Biochemist: How does a small helical protein bind a surface where greasy aromatic rings lie among charged side chains and exposed backbone? That is the problem at this site on a bacterial DUF5659 domain-containing protein.

The target sequence is: MTTEYSTKDLGEAGALIVKKQKLIRMDWEGKICWFVFENKEECEKLSSDFFFGELQVNAREFYEAMTHLKHKIFSYERTE

The starting minibinder is: SDDELEALSNTPGGYRLRFMVNVLQQAADDGIDEEILADIFDVFAEYYKADPANEKYYRALRERYEEIIAEMQ

Modelled complex:
């Protein structure tokens, strides 16, 4: 029941993708997109590292991840 | 400066500042195009622009970004 991790922070979601966490869906709360990842425990550890500025990511991969997430958001908004 | 950046990074509103700077610096060191670096900066800057209380974090981020750009040339 507690196996999923959700965040609405685009930067955090991008960092999780670079750290090979699996994005399994996007849940919408009005205009707010929640990025849902599997493996809550690992994502919580990575999120703590991200929040405290200790997470290191490859910058090119991070840029690509951010771009993909923004594209997914814009694609959804287009259908509304 | 590095001292100002470190001090701000240890405040409740500035925790992500170190991450953002590290990503920008790594990208520049890896030879990423300045246009792409600017896009990364813009994404990070949006995080702070929503709240006037974050003005000091935005300025620190922008100053470091401008230093990084200058060093790339």

Structural biologist: All the structures and binding effects here are computed, not measured, and may be mistaken. The binder faces the site with its second and third helices, and each mutant is compared with the incumbent, the best design so far.

Biochemist: What does Q26F do in helix 2?

Structural biologist: Computed binding goes down. Binder Gln26 hydrogen-bonds to the backbone of target Val57, which a phenyl ring cannot do. That may be the cost, though the mutant cannot be placed reliably on the target.

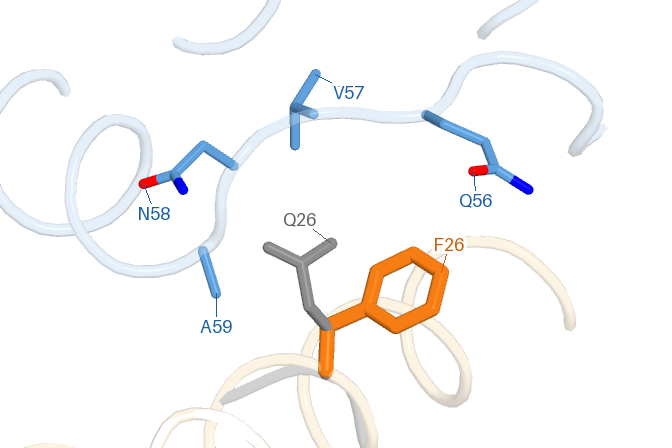
Q26F overlaid on the incumbent's pose, with the old side chain gray, the new one orange and target Gln56 through Ala59 blue. Here and below, any dashes link polar atoms that lie close in one sampled model; a bond that most other predictions lack is treated as absent in the text.

Biochemist: And I32M, in the loop between those helices?

Structural biologist: The modelled interaction gets much stronger, and this becomes the incumbent. Isoleucine only grazes target Arg60, whereas methionine lies against both Ala59 and Arg60, probably thanks to its longer, flexible chain. Binder Gln26 also gains packing on target Ala59, and binder Val43 on target Leu10.

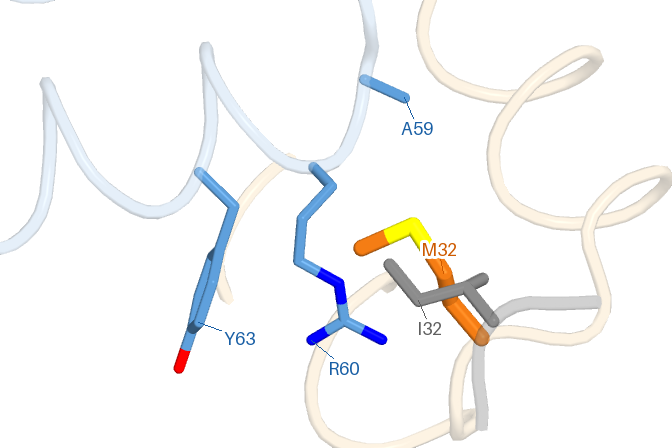
I32M beside target Ala59, Arg60 and Tyr63.

Biochemist: What about R16Y/V23R, both in helix 2?

Structural biologist: The calculation strongly disfavors the pair. Binder Arg16 forms a salt bridge with target Asp9 and rests on Phe50 and Phe51, while binder Val23 meets target Ala59. A long, charged residue may fit badly in valine's place, but the mutant has no trustworthy pose, and neither mutation is isolated.

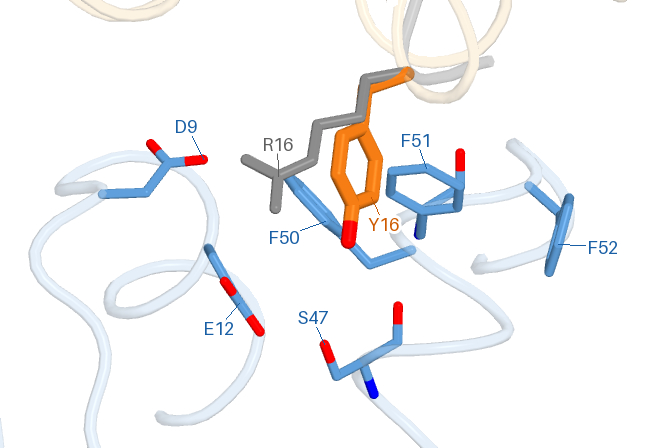
R16Y superimposed on the incumbent's pose, near target Asp9, Phe50 and Phe51.

Biochemist: How does A27F/I40L fare, with one mutation in each helix?

Structural biologist: It is a far poorer predicted binder. In the incumbent, Ala27 just reaches target Ala59, and Ile40 sits against target Tyr63. A ring at 27 might crowd the interface, but the mutant's placement is too uncertain to tell.

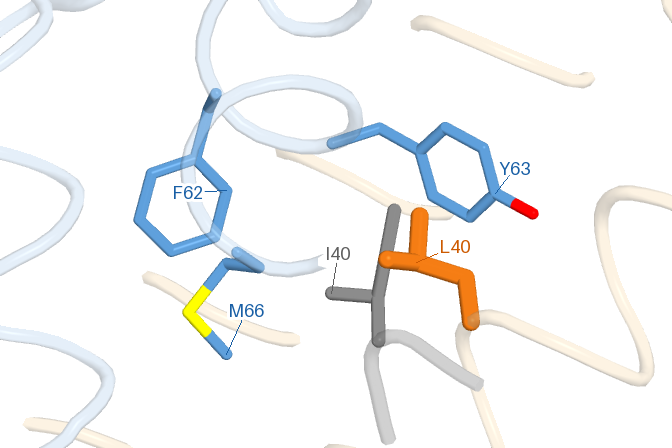
I40L with target Phe62, Tyr63 and Met66.

Biochemist: Q26N keeps the amide on a shorter chain. What happens?

Structural biologist: It is predicted to be harmful. The incumbent's Gln26 hydrogen-bonds to the target backbone at Val57 and Ala59 and packs against Asn58 and Ala59. Asparagine merely brushes this stretch, suggesting that the amide needs glutamine's reach.

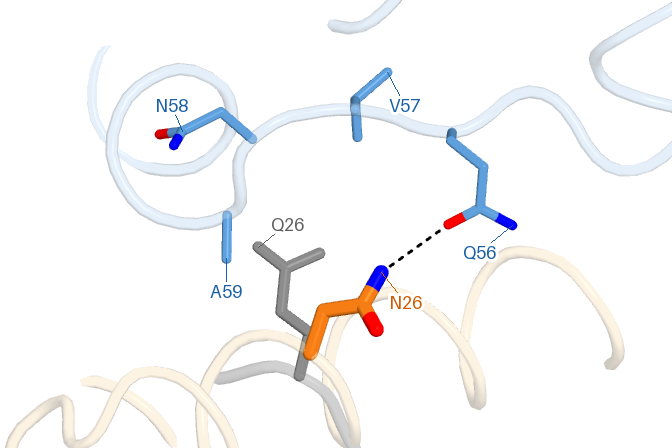
Q26N alongside target Gln56, Val57, Asn58 and Ala59.

Biochemist: And F19V, in helix 2?

Structural biologist: Computed binding is essentially unchanged, and the incumbent stays. Binder Phe19 touches target Phe50, Leu55, Val57 and Phe62. Valine meets Phe50 and Phe51 instead, and binder Arg16 loses its packing on Phe50. The contacts don't explain why this is tolerated.

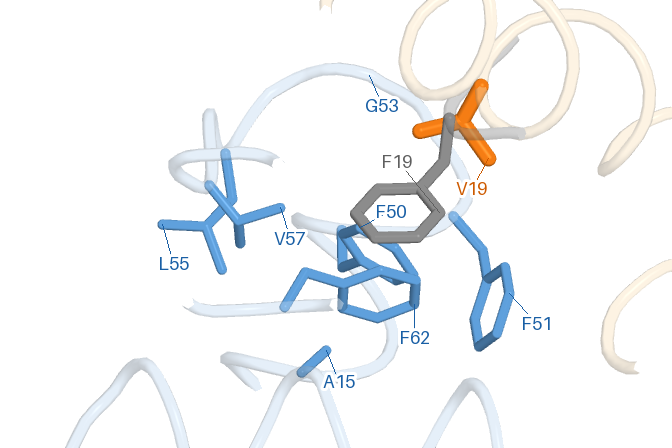
F19V among target Phe50, Phe51, Leu55, Val57 and Phe62.

Biochemist: What of R18M, next door?

Structural biologist: The modelled interaction gets weaker. Arginine skims target Phe52 and Gly53, and methionine skims only Gly53. The lost charge could matter, but such faint contacts offer little explanation.

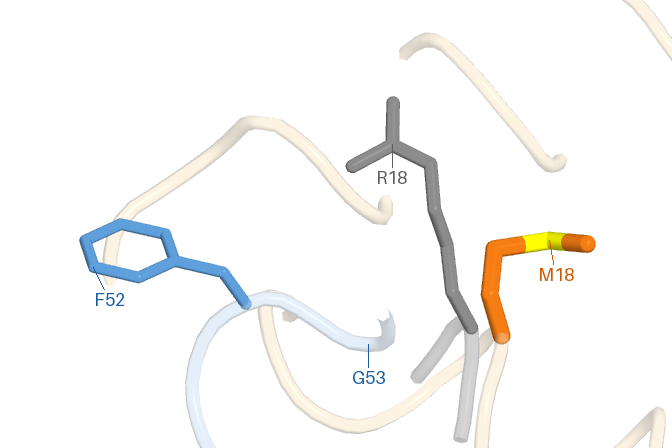
R18M near target Phe52 and Gly53.

Biochemist: Back at position 19, what does F19I give?

Structural biologist: A poorer predicted binder. Isoleucine contacts target Phe50 and Phe51, giving up Leu55, Val57 and Phe62, and binder Arg16 again comes off Phe50. Valine shows the same pattern without the penalty, so these contacts alone cannot account for it.

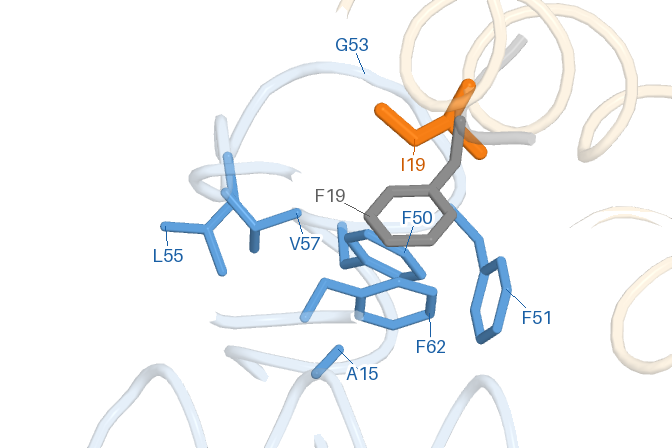
F19I with target Phe50, Phe51, Leu55, Val57 and Phe62.

Biochemist: How about R16W?

Structural biologist: The calculation disfavors it. Tryptophan replaces the salt bridge to target Asp9 with a hydrogen bond and lies against Asp9, Gly11, Glu12 and Phe50, leaving Phe51. Meanwhile binder Tyr15, Met32 and Val43 lose target Phe52, Ala59 and Leu10, respectively. The bulky indole may shift the whole binder.

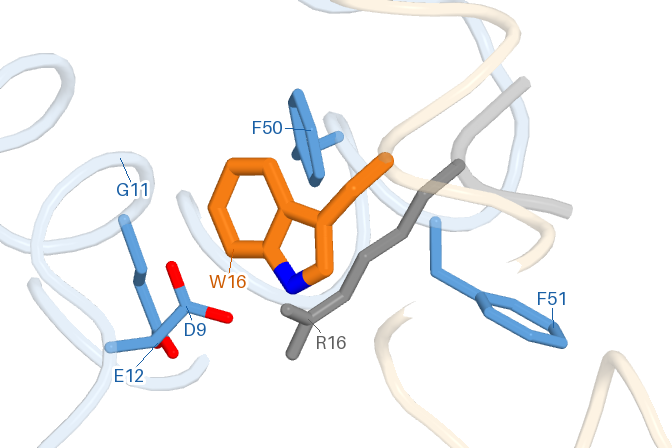
R16W beside target Asp9, Gly11, Glu12 and Phe50.

Biochemist: And Y47W, in helix 3?

Structural biologist: Computed binding drops. Tyrosine rests on target Asp9, whereas tryptophan moves to Gly11, and binder Val43 loses target Leu10. Perhaps the larger ring disturbs how this helix sits.

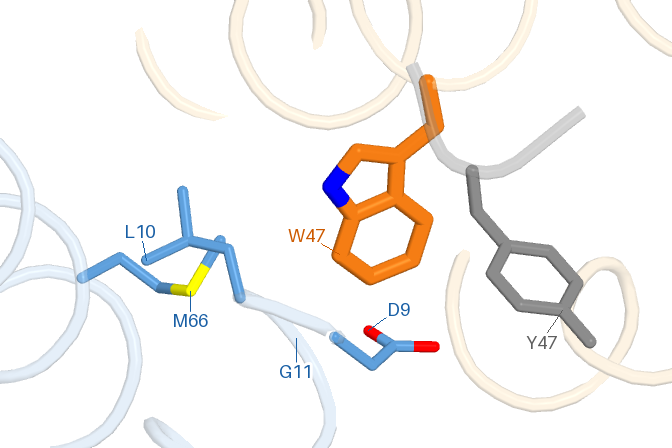
Y47W near target Asp9, Leu10 and Gly11.

Biochemist: What does R18E/F19M do?

Structural biologist: Together they are predicted to be harmful. Glutamate reverses the charge at 18 and makes no lasting target contact. Methionine keeps only target Phe50 from the ring's hydrophobic partners. Either mutation could contribute.

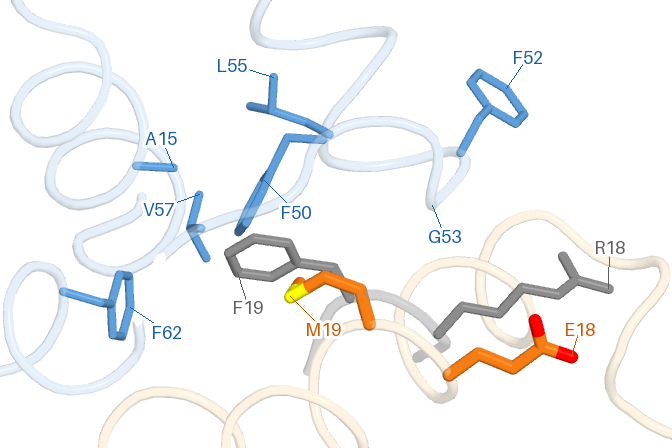
R18E/F19M with target Phe50, Phe52, Gly53, Val57 and Phe62.

Biochemist: And V43F, in helix 3?

Structural biologist: Computed binding goes up sharply, so V43F joins I32M in the incumbent. Valine touches target Leu10 and Met66. Phenylalanine keeps both and extends to Gly11 and Phe62, apparently filling hydrophobic space beside a glycine, which has no side chain to obstruct it. Binder Arg18 also gains a hydrogen bond to the backbone of target Phe52.

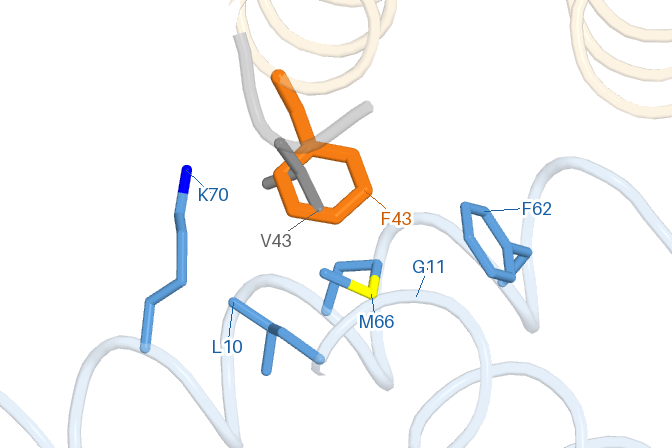
V43F among target Leu10, Gly11, Phe62 and Met66.

Biochemist: What happens with Q26E/I36Y?

Structural biologist: The modelled interaction becomes much weaker. Glutamate loses glutamine's hydrogen bonds to the target backbone and scarcely reaches Ala59, plausibly because a carboxylate cannot donate a hydrogen bond. In helix 3, binder Ile36 packs against target Tyr63, but tyrosine only brushes Arg60. The two losses cannot be weighed separately.

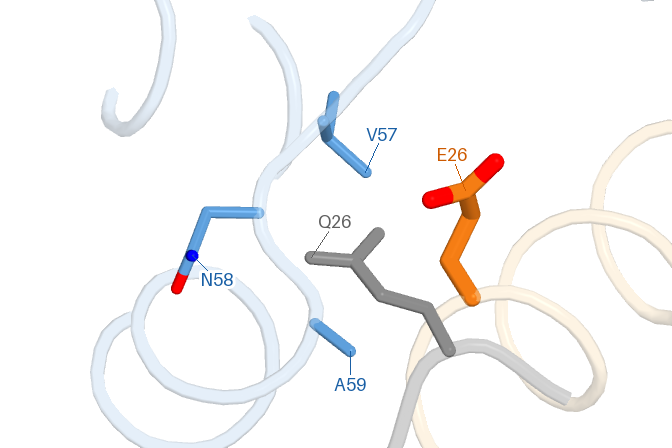
Q26E beside target Val57, Asn58 and Ala59.

Biochemist: How does F19Q compare?

Structural biologist: It is heavily disfavored by the calculation. Glutamine touches target Phe50 and Gly53 and hydrogen-bonds to the Leu55 backbone, but abandons Val57 and Phe62. Binder Tyr15, Arg16 and Arg18 lose contacts too, although binder Val23 gains target Phe62 and binder Phe43 gains target Lys70. The new bond probably cannot repay the cost of putting an amide in greasy surroundings.

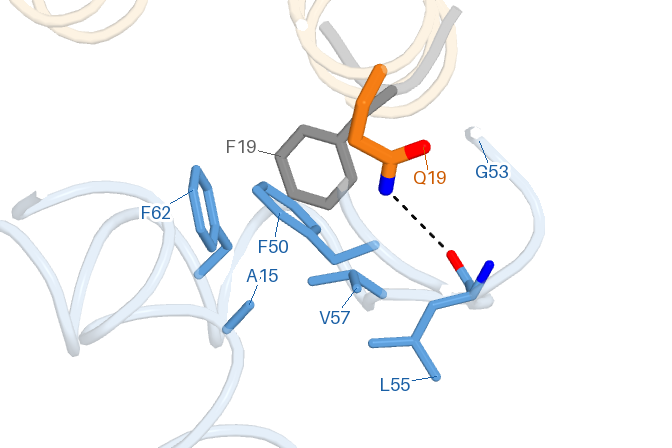
F19Q with target Phe50, Gly53, Leu55, Val57 and Phe62.

Biochemist: And R16Q/F43M?

Structural biologist: Computed binding falls. Glutamine stays on target Phe50 and hydrogen-bonds to the Phe51 backbone, without the Asp9 salt bridge. Methionine keeps target Met66 but trades Leu10, Gly11 and Phe62 for Tyr63 and Lys70. Vacating the ring's space is a plausible cause, though not an isolated one.

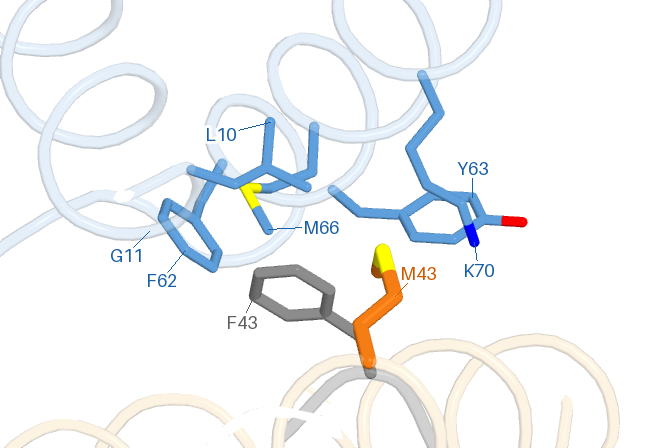
F43M among target Leu10, Gly11, Phe62, Tyr63, Met66 and Lys70.

Biochemist: What about R16Q/F44D?

Structural biologist: That mutant is a much poorer predicted binder. Gln16 again lacks the salt bridge, and aspartate in helix 3 loses the contact between binder Phe44 and target Phe62. Binder Phe43 slips from target Gly11 and Phe62 toward Lys70, and binder Arg18 loses its hydrogen bond. A charge at 44 may disrupt the aromatic cluster.

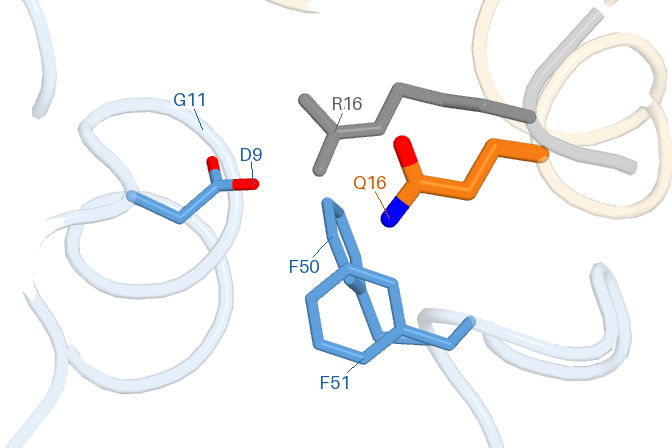
R16Q near target Asp9, Gly11, Phe50 and Phe51.

Biochemist: And R16L/I40L?

Structural biologist: The calculation favors this pair, and both enter the incumbent. Leu16 gives up the salt bridge but covers target Phe50 and Phe51, while Leu40 adds target Phe62 to the existing Tyr63 contact. Binder Tyr47 now packs against and hydrogen-bonds to target Asp9, perhaps compensating for arginine. Binder Tyr15 loses target Phe51, and binder Arg18 its bond to target Phe52. Better hydrophobic fit may explain the gain, but neither leucine can take the credit alone.

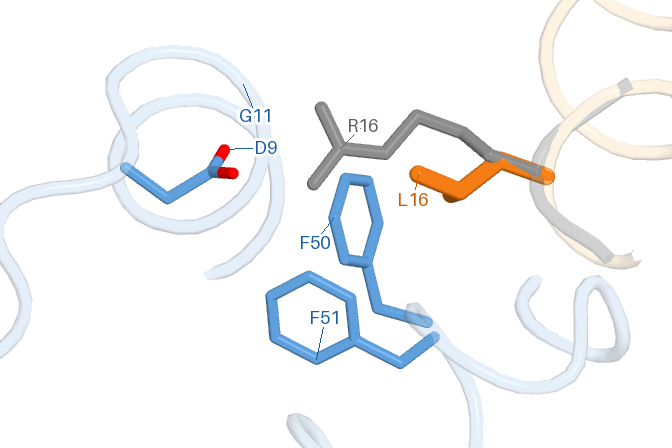
R16L beside target Asp9, Gly11, Phe50 and Phe51.

Biochemist: What does L16Y/F19L do?

Structural biologist: It is predicted to be very harmful. Tyrosine retains target Phe50 and Phe51, but Leu19 holds only Phe50, losing Val57 and Phe62. Binder Arg18 also leaves target Gly53. Since valine at 19 is tolerated in an earlier incumbent, the missing ring may not be the whole explanation.

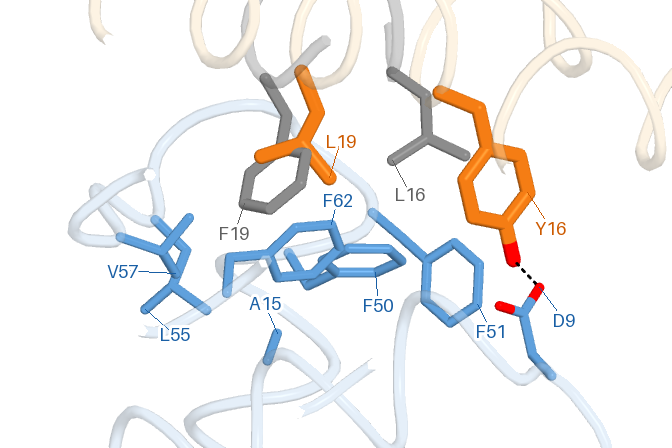
L16Y/F19L with target Phe50, Phe51, Val57 and Phe62.

Biochemist: And D42E, in helix 3?

Structural biologist: It is predicted to be harmless but brings no clear gain, so the incumbent stays. Neither acid contacts the target consistently, which fits the lack of effect.

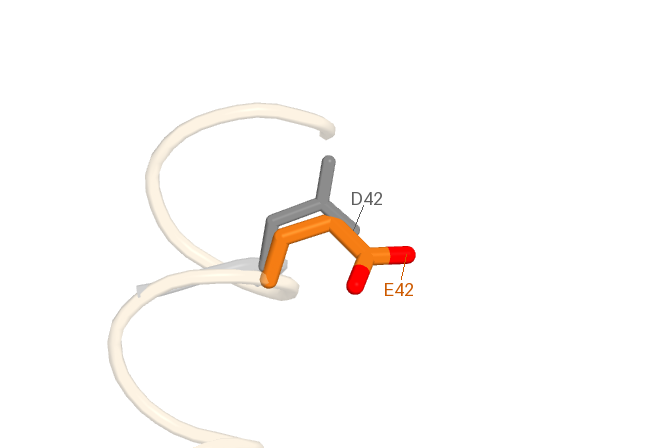
D42E, with no target residue close enough to be drawn.

Biochemist: Which design comes out best overall?

Structural biologist: The one carrying R16L/I32M/I40L/V43F, a far better predicted binder than the start, with a confidently modelled interface.

Its sequence is: SDDELEALSNTPGGYLLRFMVNVLQQAADDGMDEEILADLFDFFAEYYKADPANEKYYRALRERYEEIIAEMQ

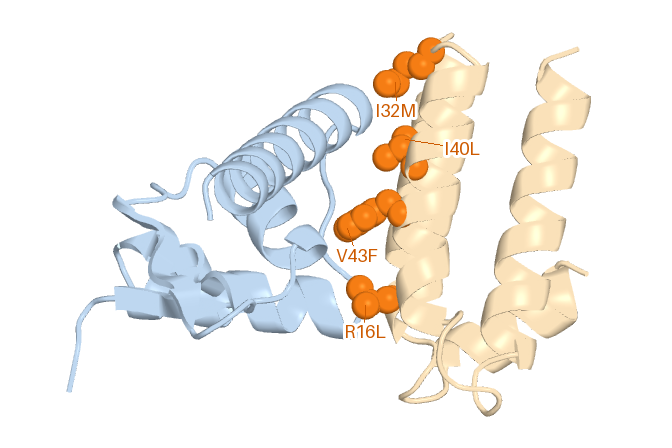
The final complex, with the target pale blue, the binder pale orange and side chains that differ from the start as orange spheres.

Biochemist: So what does this target want from a binder?

Structural biologist: The predictions favor hydrophobic side chains with enough reach to cover the site. The clearest cases are binder Met32 against target Ala59 and Arg60, and binder Phe43 among target Leu10, Gly11, Phe62 and Met66. Leucines at 16 and 40 are favored as a pair, one on target Phe50 and Phe51, the other on Phe62 and Tyr63. Binder Phe19 and Phe44 also converge on target Phe62, while binder Val23 meets target Ala59 and binder Ile36 meets target Tyr63.

Among the polar contacts, position 26 prefers glutamine, whose amide reaches the target backbone at Val57 and Ala59. Binder Tyr47 hydrogen-bonds to target Asp9 and the Gly11 backbone. Binder Asp39 bonds to target Tyr63, though no mutant tests its value.

The predictions argue against shortening or removing the amide side chain at 26, replacing Arg18 with methionine, or placing tryptophan at 16 or 47. At 19 they tolerate valine but disfavor isoleucine and, much more strongly, polar glutamine. New charges at 23 or 44 also look risky, although that evidence comes only from double mutants.